Target, a Toprim domain-containing protein: MCHLLKNDKLVQANIGGRKRGCFHIIGDLSDKILICEGFATGASLHEDSGQRVVIAFDAGNLLPVAKNIRDLSPESEIIICGDNDLSGVGQTKAREAALSIGGKILIPPIPGQDWNDVLKGENHNA

Starting binder, a nanobody (VHH): DVQLVESGGGLVQPGGSLRLSCAASESSGGDLQSAWYRQGPGEQRELVAVIYFPTKIDYADSVKGRFTISRDNAKNMVYLLMSNLRPEDTAVYYCNRNPLGPWGQGTQVTVSS

Co-folded model of the target and the binder:
Amino acid sequence: MCHLLKNDKLVQANIGGRKRGCFHIIGDLSDKILICEGFATGASLHEDSGQRVVIAFDAGNLLPVAKNIRDLSPESEIIICGDNDLSGVGQTKAREAALSIGGKILIPPIPGQDWNDVLKGENHNA
Amino acid sequence: DVQLVESGGGLVQPGGSLRLSCAASESSGGDLQSAWYRQGPGEQRELVAVIYFPTKIDYADSVKGRFTISRDNAKNMVYLLMSNLRPEDTAVYYCNRNPLGPWGQGTQVTVSS
């Protein structure tokens, strides 16, 4: 299920019809809103932080999704949780999205990681 | 946008201790993620320690139990307390909030008898 903002109103989109600016939400409204690319990464971020997480599906969609979320939540702290791609694309797209909306970025510390890798790699459940 | 200045390095004997400091020009992003990296002679830069949102801390295996990362958000400071130093800890140490950069000049730590 994919959501899209149209005329400042949240609407559902077709499951197979991913569009620019379409997103999925995990979790209830919270003080911080985390935006990331992948579903698995988003689930891990929500489980770890308890914050609302928004799935953009790919790096190129981070910017339009971030703009839509800022329109829905003008006063919230929005954090773009990007991948640490070896190519640098994930970090660049996350930085662009964050700057466009006055948000912040969060990037895994080791090249090649996404946030799912980081969160699974620690002994958090011990 | 943010400027990061590392300090506190020096020459120390094996088994010694040092406390590195990282001063930031502003708070932007430091409360979400701060990390220390190091680069030894002829080596690639490697992660040493990281503290990130909400309050998670990770260390490289080679420094676990010897190094401690901490931060003081009111002062925009990040610290690395290094204990029981070894010759292989010799490196330039850098702090960062974004692993892509920008990178500061770093602070040299030399562990030698």
């Amino acid at each position: 299920m994919c959501h899209l903002l149209k005329n400042d109103k949240l609407v559902q989109a077709n499951i197979g019809g991913r569009k620019r600016g379409c997103f999925h939400i995990i979790g209830d409204l919270s003080d911080k809103i985390l935006i990331c690319e992948g579903f698995a990464t988003g689930a891990s971020l929500h489980e770890d932080s308890g914050q609302r997480v928004v799935i953009a599906f790919d790096a190129g969609n981070l910017l339009p999704v971030a703009k839509n979320i800022r329109d829905l939540s003008p006063e919230s702290e929005i954090i773009i949780c990007g991948d640490n791609d070896l190519s640098g694309v994930g970090q660049t797209k996350a930085r662009e999205a964050a700057l466009s909306i006055g948000g912040k970025i969060l990037i895994p510390p080791i090249p090649g990681q996404d946030w799912n890798d980081v969160l699974k790699g620690e002994n958090h459940n011990a | 946008d943010v400027q990061l200045v590392e300090s506190g390095g020096g020459l120390v004997q094996p088994g010694g201790s040092l406390r590195l400091s990282c001063a930031a020009s502003e708070s932007s992003g430091g409360d979400l993620q701060s990390a220390w990296y190091r680069q030894g002679p002829g080596e690639q830069r490697e992660l040493v320690a990281v503290i990130y949102f909400p309050t998670k801390i990770d260390y490289a295996d080679s420094v676990k139990g010897r190094f401690t990362i901490s931060r003081d958000n009111a002062k925009n400071m990040v610290y690395l307390l290094m204990s029981n130093l070894r010759p292989e800890d010799t490196a330039v140490y850098y702090c960062n909030r974004n692993p892509l950069g920008p990178w500061g000049q770093g602070t040299q730590v030399t562990v030698s008898s």

The site is a largely hydrophobic surface around target residues K104 to I110, a strand and the loop that follows it, together with strand residue I79 and helix residues S49, W115 and V118. In the starting binder, CDR1 lies against the strands, CDR2 reaches the helices, and CDR3 joins framework residues Y37 and L47 at the loop. Residues are numbered sequentially along each chain, not by an antibody scheme.

All structures and changes in binding here are computed, and none has been checked by measurement. Each step edits the template, meaning the best design so far, so edited residues always belong to the binder.

Step 1. What does L32→F + G101→Y, in CDR1 and CDR3, do to the starting design?

Prediction: Predicted binding is weaker. L32 rests against target I79 and K104, while G101 only grazes target R95. With aromatic rings at both positions, the binder has no reliable placement. Crowding is plausible, but the effects of the two edits cannot be separated.

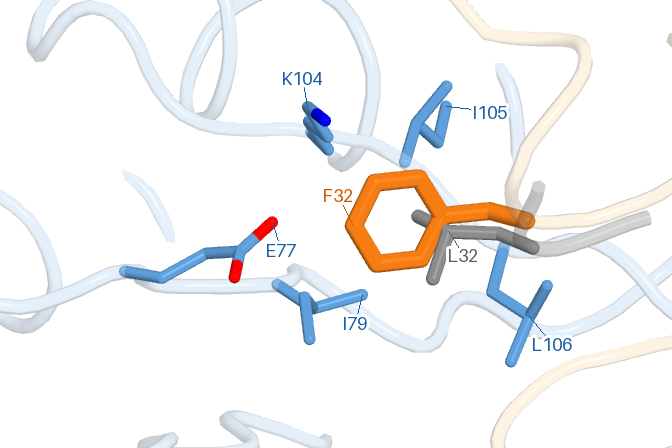
L32→F near target I79, K104 and L106, with the old side chain gray, the new one orange and target residues blue. Dashes in these pictures mark polar contacts in a single prediction; the text counts only contacts that most of the models share.

Step 2. How does F53→I in CDR2 fare?

Prediction: The predicted effect is negative. F53 lies against target helix residue S49, and the isoleucine variant yields no dependable complex. Both side chains are hydrophobic, which suggests that the flat shape or longer reach of the ring matters.

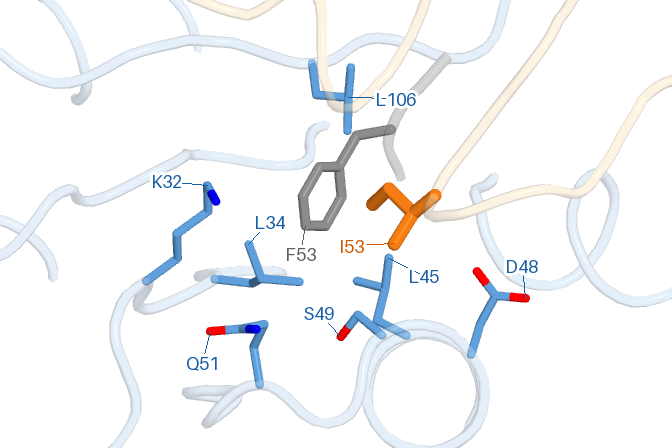
F53→I beside target L45, D48, S49 and L106.

Step 3. What follows from P99→G in CDR3?

Prediction: Binding is predicted to weaken. The proline ring sits against target loop residues I107 and P109, whereas with glycine the binding mode is uncertain. Glycine removes nonpolar surface and loosens the backbone, and either could be costly.

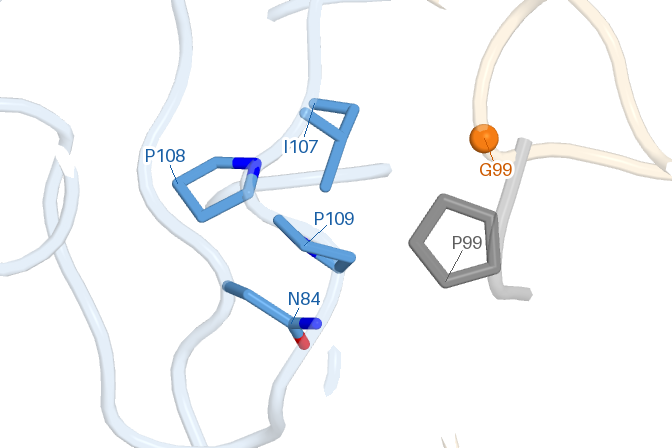
P99→G with target N84, I107, P108 and P109.

Step 4. And P99→F at the same position?

Prediction: Predicted binding is again weaker. Phenylalanine has ample nonpolar surface to offer target I107 and P109, yet no convincing arrangement emerges. Since a smaller and a larger residue both lose, proline's compact, rigid shape may be what suits this loop.

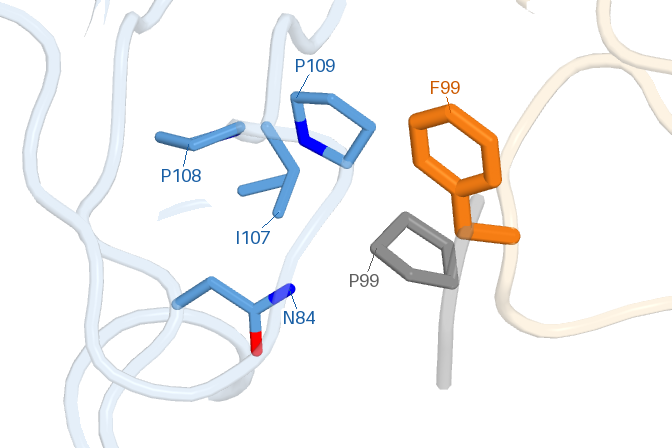
P99→F facing target I107, P108 and P109.

Step 5. What is the effect of L100→F in CDR3?

Prediction: The computed effect is negative. L100 leans on target Q91, and the variant cannot be placed with confidence. A rigid ring may fit here less easily than an aliphatic chain.

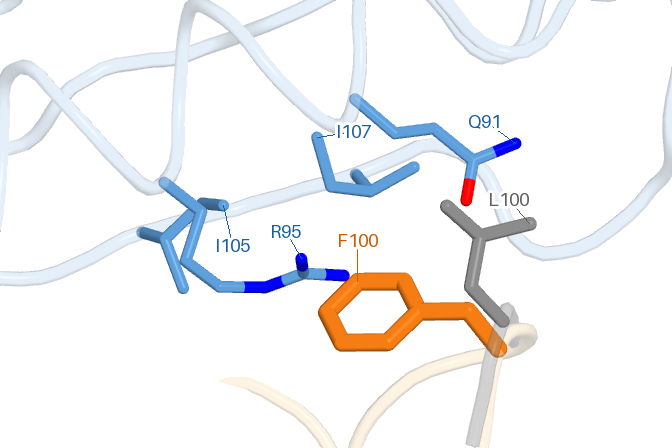
L100→F among target Q91, R95, I105 and I107.

Step 6. How does the template respond to D58→N + L100→K?

Prediction: Predicted binding is weaker, so the starting design remains the template. D58 in CDR2 lies near the like charge of target E122, a repulsion that asparagine should relieve. Lysine, however, adds a charge where L100 met target Q91. The variant has no trustworthy pose, and a benefit from one edit could be hidden by the other.

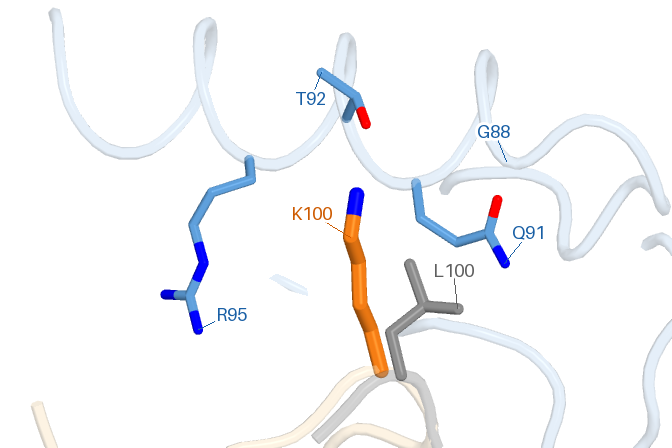
L100→K near target G88, Q91, T92 and R95.

Step 7. What happens with G29→L in CDR1?

Prediction: Predicted binding is stronger, and the edit enters the template. Glycine makes no lasting contact, while leucine reaches target I79 and K104, whose side chains both offer hydrocarbon surface. Elsewhere, binder K56 and N98 gain hydrogen bonds to the backbone of target L119 and I105, respectively. The benefit may therefore come from better overall seating as well as the local contact.

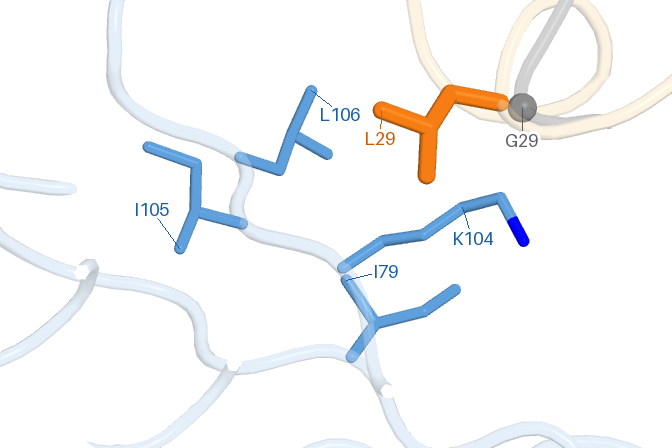
G29→L by target I79 and K104, with the old binder laid onto the new pose.

Step 8. What does the neighboring edit S28→N do?

Prediction: Its predicted effect is negative, and serine stays. S28 fits against target K104, which the larger asparagine hardly meets. The hydrogen bond from binder K56 to the target L119 backbone also disappears, suggesting that a CDR1 edit can be felt across the interface.

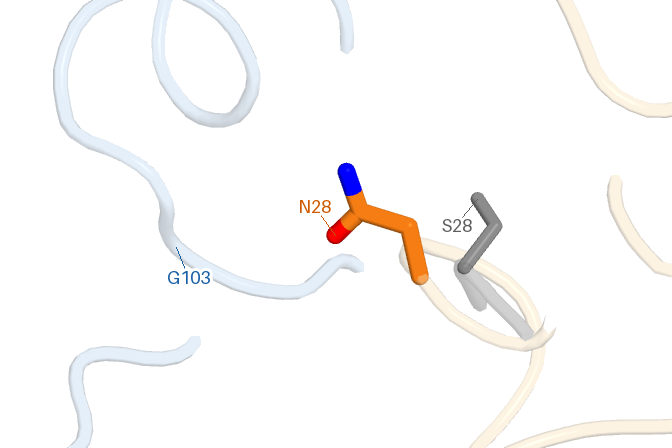
S28→N near target G103, with the old binder superimposed on the new pose.

Step 9. How does F53→R compare with the template?

Prediction: Predicted binding is much weaker. In this template, F53 nestles among target L45, D48, S49, W115 and L119. Arginine could in principle pair with target D48, but the variant finds no reliable position. These mostly nonpolar surroundings probably accommodate a charged group poorly.

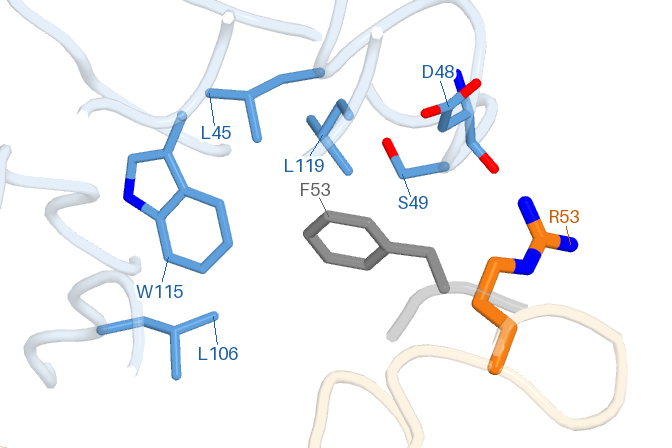
F53→R among target L45, D48, W115 and L119, with the variant laid onto the earlier design's pose.

Step 10. What comes of P54→K, one residue along CDR2?

Prediction: The predicted effect is positive, and K54 joins L29 in the template. Proline brushes target D48, and lysine only lightly touches target D48 and S49. A positive charge near the aspartate or a freer backbone might help, but such faint contacts do not establish the cause.

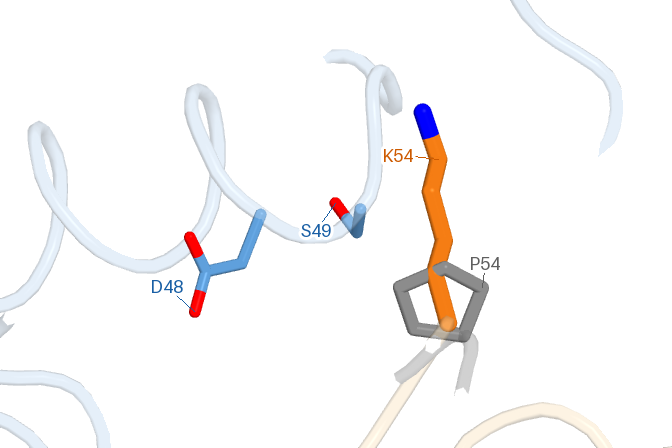
P54→K next to target D48 and S49.

Step 11. Where does L100→M leave the design?

Prediction: Predicted binding is about the same, so leucine is retained. L100 contacts target Q91 and I107, and methionine keeps these while adding target I105. The position seems to tolerate a flexible nonpolar chain, though the added contact brings no clear gain.

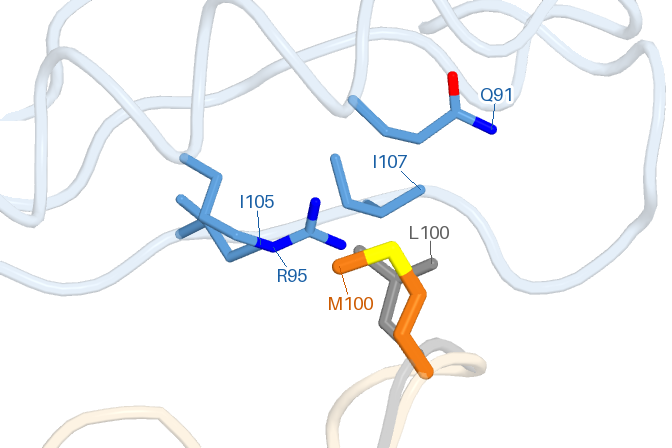
L100→M alongside target Q91, R95, I105 and I107.

Step 12. What is the result of D31→E + F53→W?

Prediction: The predicted effect is strongly negative. In the template, D31 forms a salt bridge with target K32, and F53 occupies the pocket lined by target L45, W115 and L119. Both edits keep the general chemistry but add size, and no credible complex results. Tryptophan may overfill the pocket, although the longer glutamate could also contribute.

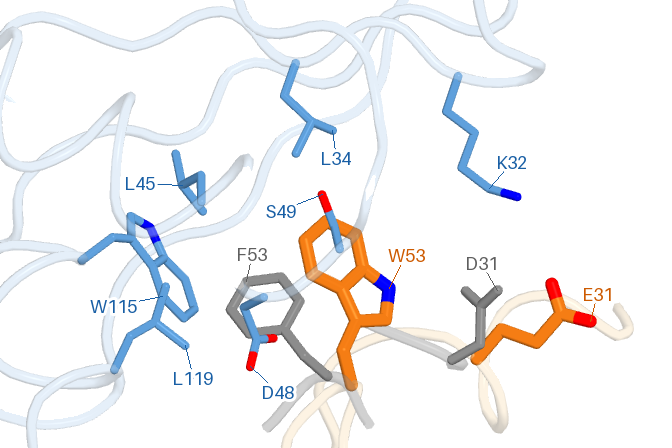
D31→E + F53→W with target K32, L45, D48, W115 and L119.

Step 13. What does Y52→F in CDR2 change?

Prediction: The predicted effect is roughly neutral, and tyrosine stays. Either ring lies against target P109, W115 and V118, so the hydroxyl appears dispensable. Elsewhere, binder E26 gains a salt bridge with target K104, while binder N98 loses its hydrogen bond to the target I107 backbone and binder P99 parts from target P108.

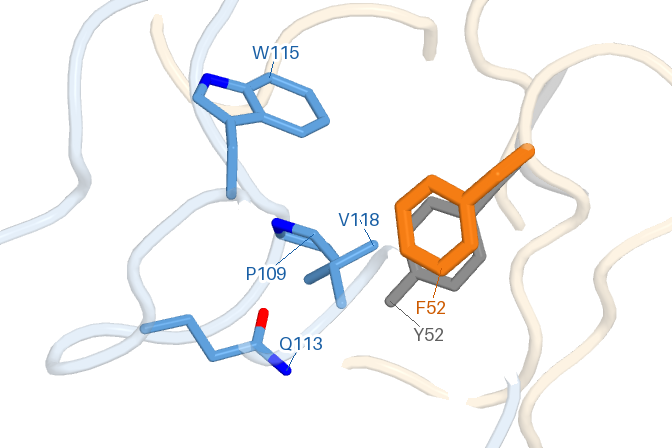
Y52→F against target P109, Q113, W115 and V118.

Step 14. How does R97→K in CDR3 turn out?

Prediction: Computed binding is weaker, and the edit is dropped. Arginine and lysine each just skim target L106, and the variant even gains a salt bridge between binder E26 and target K104. The contacts do not explain this loss.

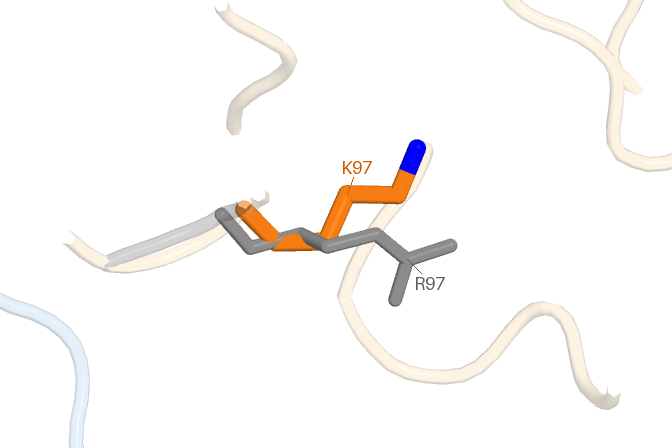
R97→K, with no target residue close enough to be drawn.

Step 15. What about Y52→D + K56→S, both in CDR2?

Prediction: Binding is predicted to be far weaker. Y52 covers target P109, W115 and V118, and K56 runs along target L119. With short polar side chains in their place, the binder's position is unresolved. Lost hydrophobic cover is a likely reason, especially where a charge replaces a ring, but neither edit is tested alone.

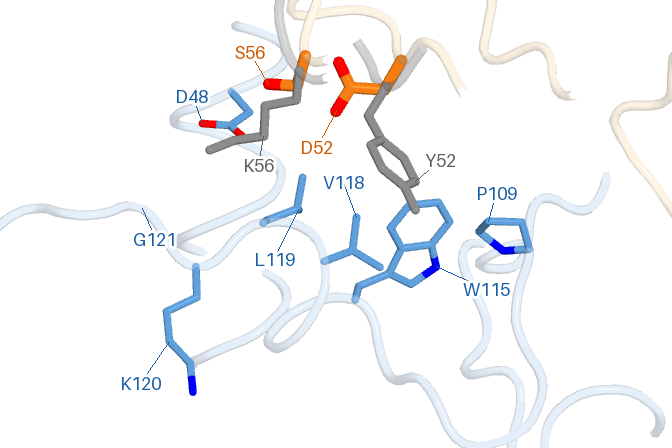
Y52→D + K56→S near target P109, W115, V118 and L119, with the variant laid onto the earlier design's pose.

Step 16. What does S28→N + R97→Q do?

Prediction: Predicted binding is stronger, and both edits pass into the template. S28 hydrogen-bonds to target E77 and K104, whereas N28 has no persistent partner. Q97, like arginine, scarcely reaches target L106. Binder L29 leaves target I79 and K104, and binder D31 loses its salt bridge to target K32. In exchange, binder Q33 meets target W115, binder Y52 meets target L119, and the backbone of binder F53 hydrogen-bonds to target D48.

Closer engagement of the helices may outweigh the losses in CDR1. S28→N alone is unfavorable in step 8, but on a different template, and R97→Q is never tried alone, so the credit belongs to the pair.

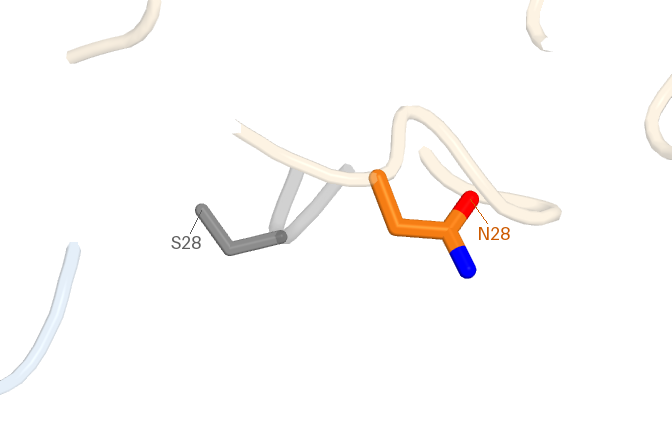
S28→N, with the old binder laid onto the new pose and no target residue near enough to be drawn.

Step 17. How does F53→R behave in this template?

Prediction: The predicted effect is again strongly negative. F53 contacts target L45, D48, S49, L106, W115 and L119. Arginine instead makes a salt bridge with target D48 and a hydrogen bond to its backbone, and the binder shifts. Binder D31 and K54 gain salt bridges too, but binder L32 trades target K32 and I79 for L106, and binder Y37 leaves target P109. New charge pairs apparently cannot replace a well-fitted ring.

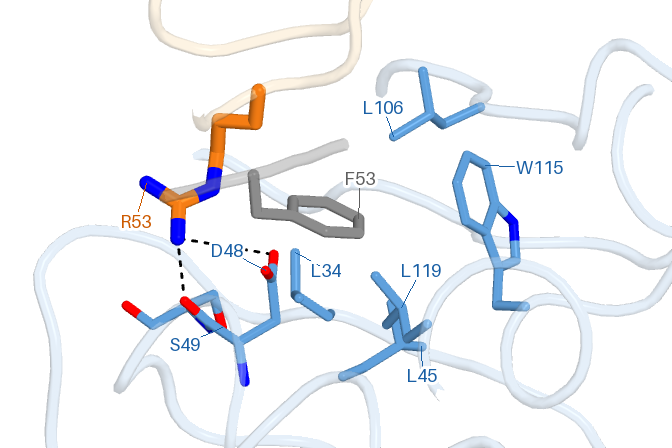
F53→R surrounded by target L45, D48, L106, W115 and L119.

Step 18. What is the outcome of L32→P in CDR1?

Prediction: Predicted binding is much weaker, and the template is unchanged. Leucine touches target K32 and I79, while proline meets target I79 and L106 in a displaced binder. Salt bridges form from binder D31 and K56, but binder Q33, Y37 and Y52 lose target W115, P109 and L119, respectively. Proline's shorter reach and restricted backbone may reshape CDR1 enough to unseat these other contacts.

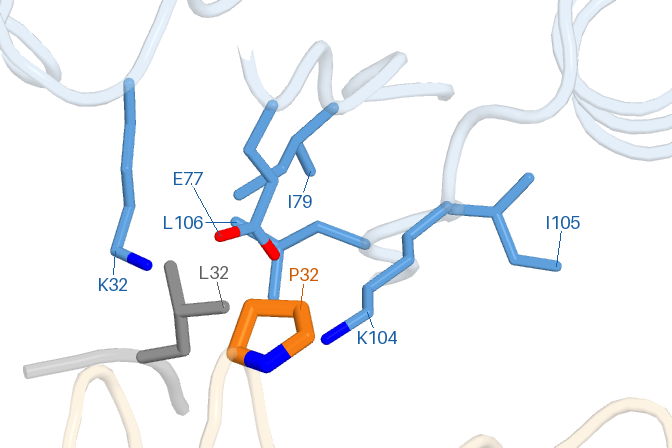
L32→P beside target K32, I79, K104 and L106.

The best design overall carries S28→N + G29→L + P54→K + R97→Q. Its predicted binding is much stronger than that of the starting nanobody, and its interface is modelled with confidence.

Final sequence: DVQLVESGGGLVQPGGSLRLSCAASESNLGDLQSAWYRQGPGEQRELVAVIYFKTKIDYADSVKGRFTISRDNAKNMVYLLMSNLRPEDTAVYYCNQNPLGPWGQGTQVTVSS

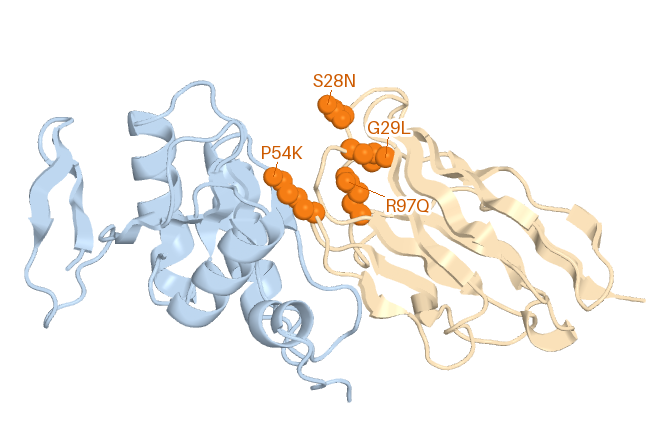
The whole final complex, with the target pale blue, the binder pale orange and the side chains that differ from the start as orange spheres.

Against this target, the predictions favor a closely fitted hydrophobic center in CDR2. Binder position 53 does best with phenylalanine, set among target L45, L106, W115 and L119, and position 52 accepts tyrosine or phenylalanine over target P109 and V118. Binder Y37, L47, V50 and P99 also gather around target P109, with proline preferred at 99. Leucine suits binder position 32 beside target I79, and leucine or methionine suits position 100 beside target I107.

Hydrogen bonds, mostly involving backbone atoms, surround this center. Binder residues 53 to 56 engage target D48, with lysine favored over proline at 54, while binder Q33 bonds to the target backbone at I107 and binder N98 at I105 and I107. Binder L29 and the N28 and Q97 pair are favored when introduced, although none makes a firm contact in the final model.

The predictions argue against changing the size or charge of binder F53, putting proline at 32, glycine or phenylalanine at 99, phenylalanine at 100 or lysine at 97, and making 52 and 56 short and polar together. They also disfavor salt bridges gained at the expense of hydrophobic fit.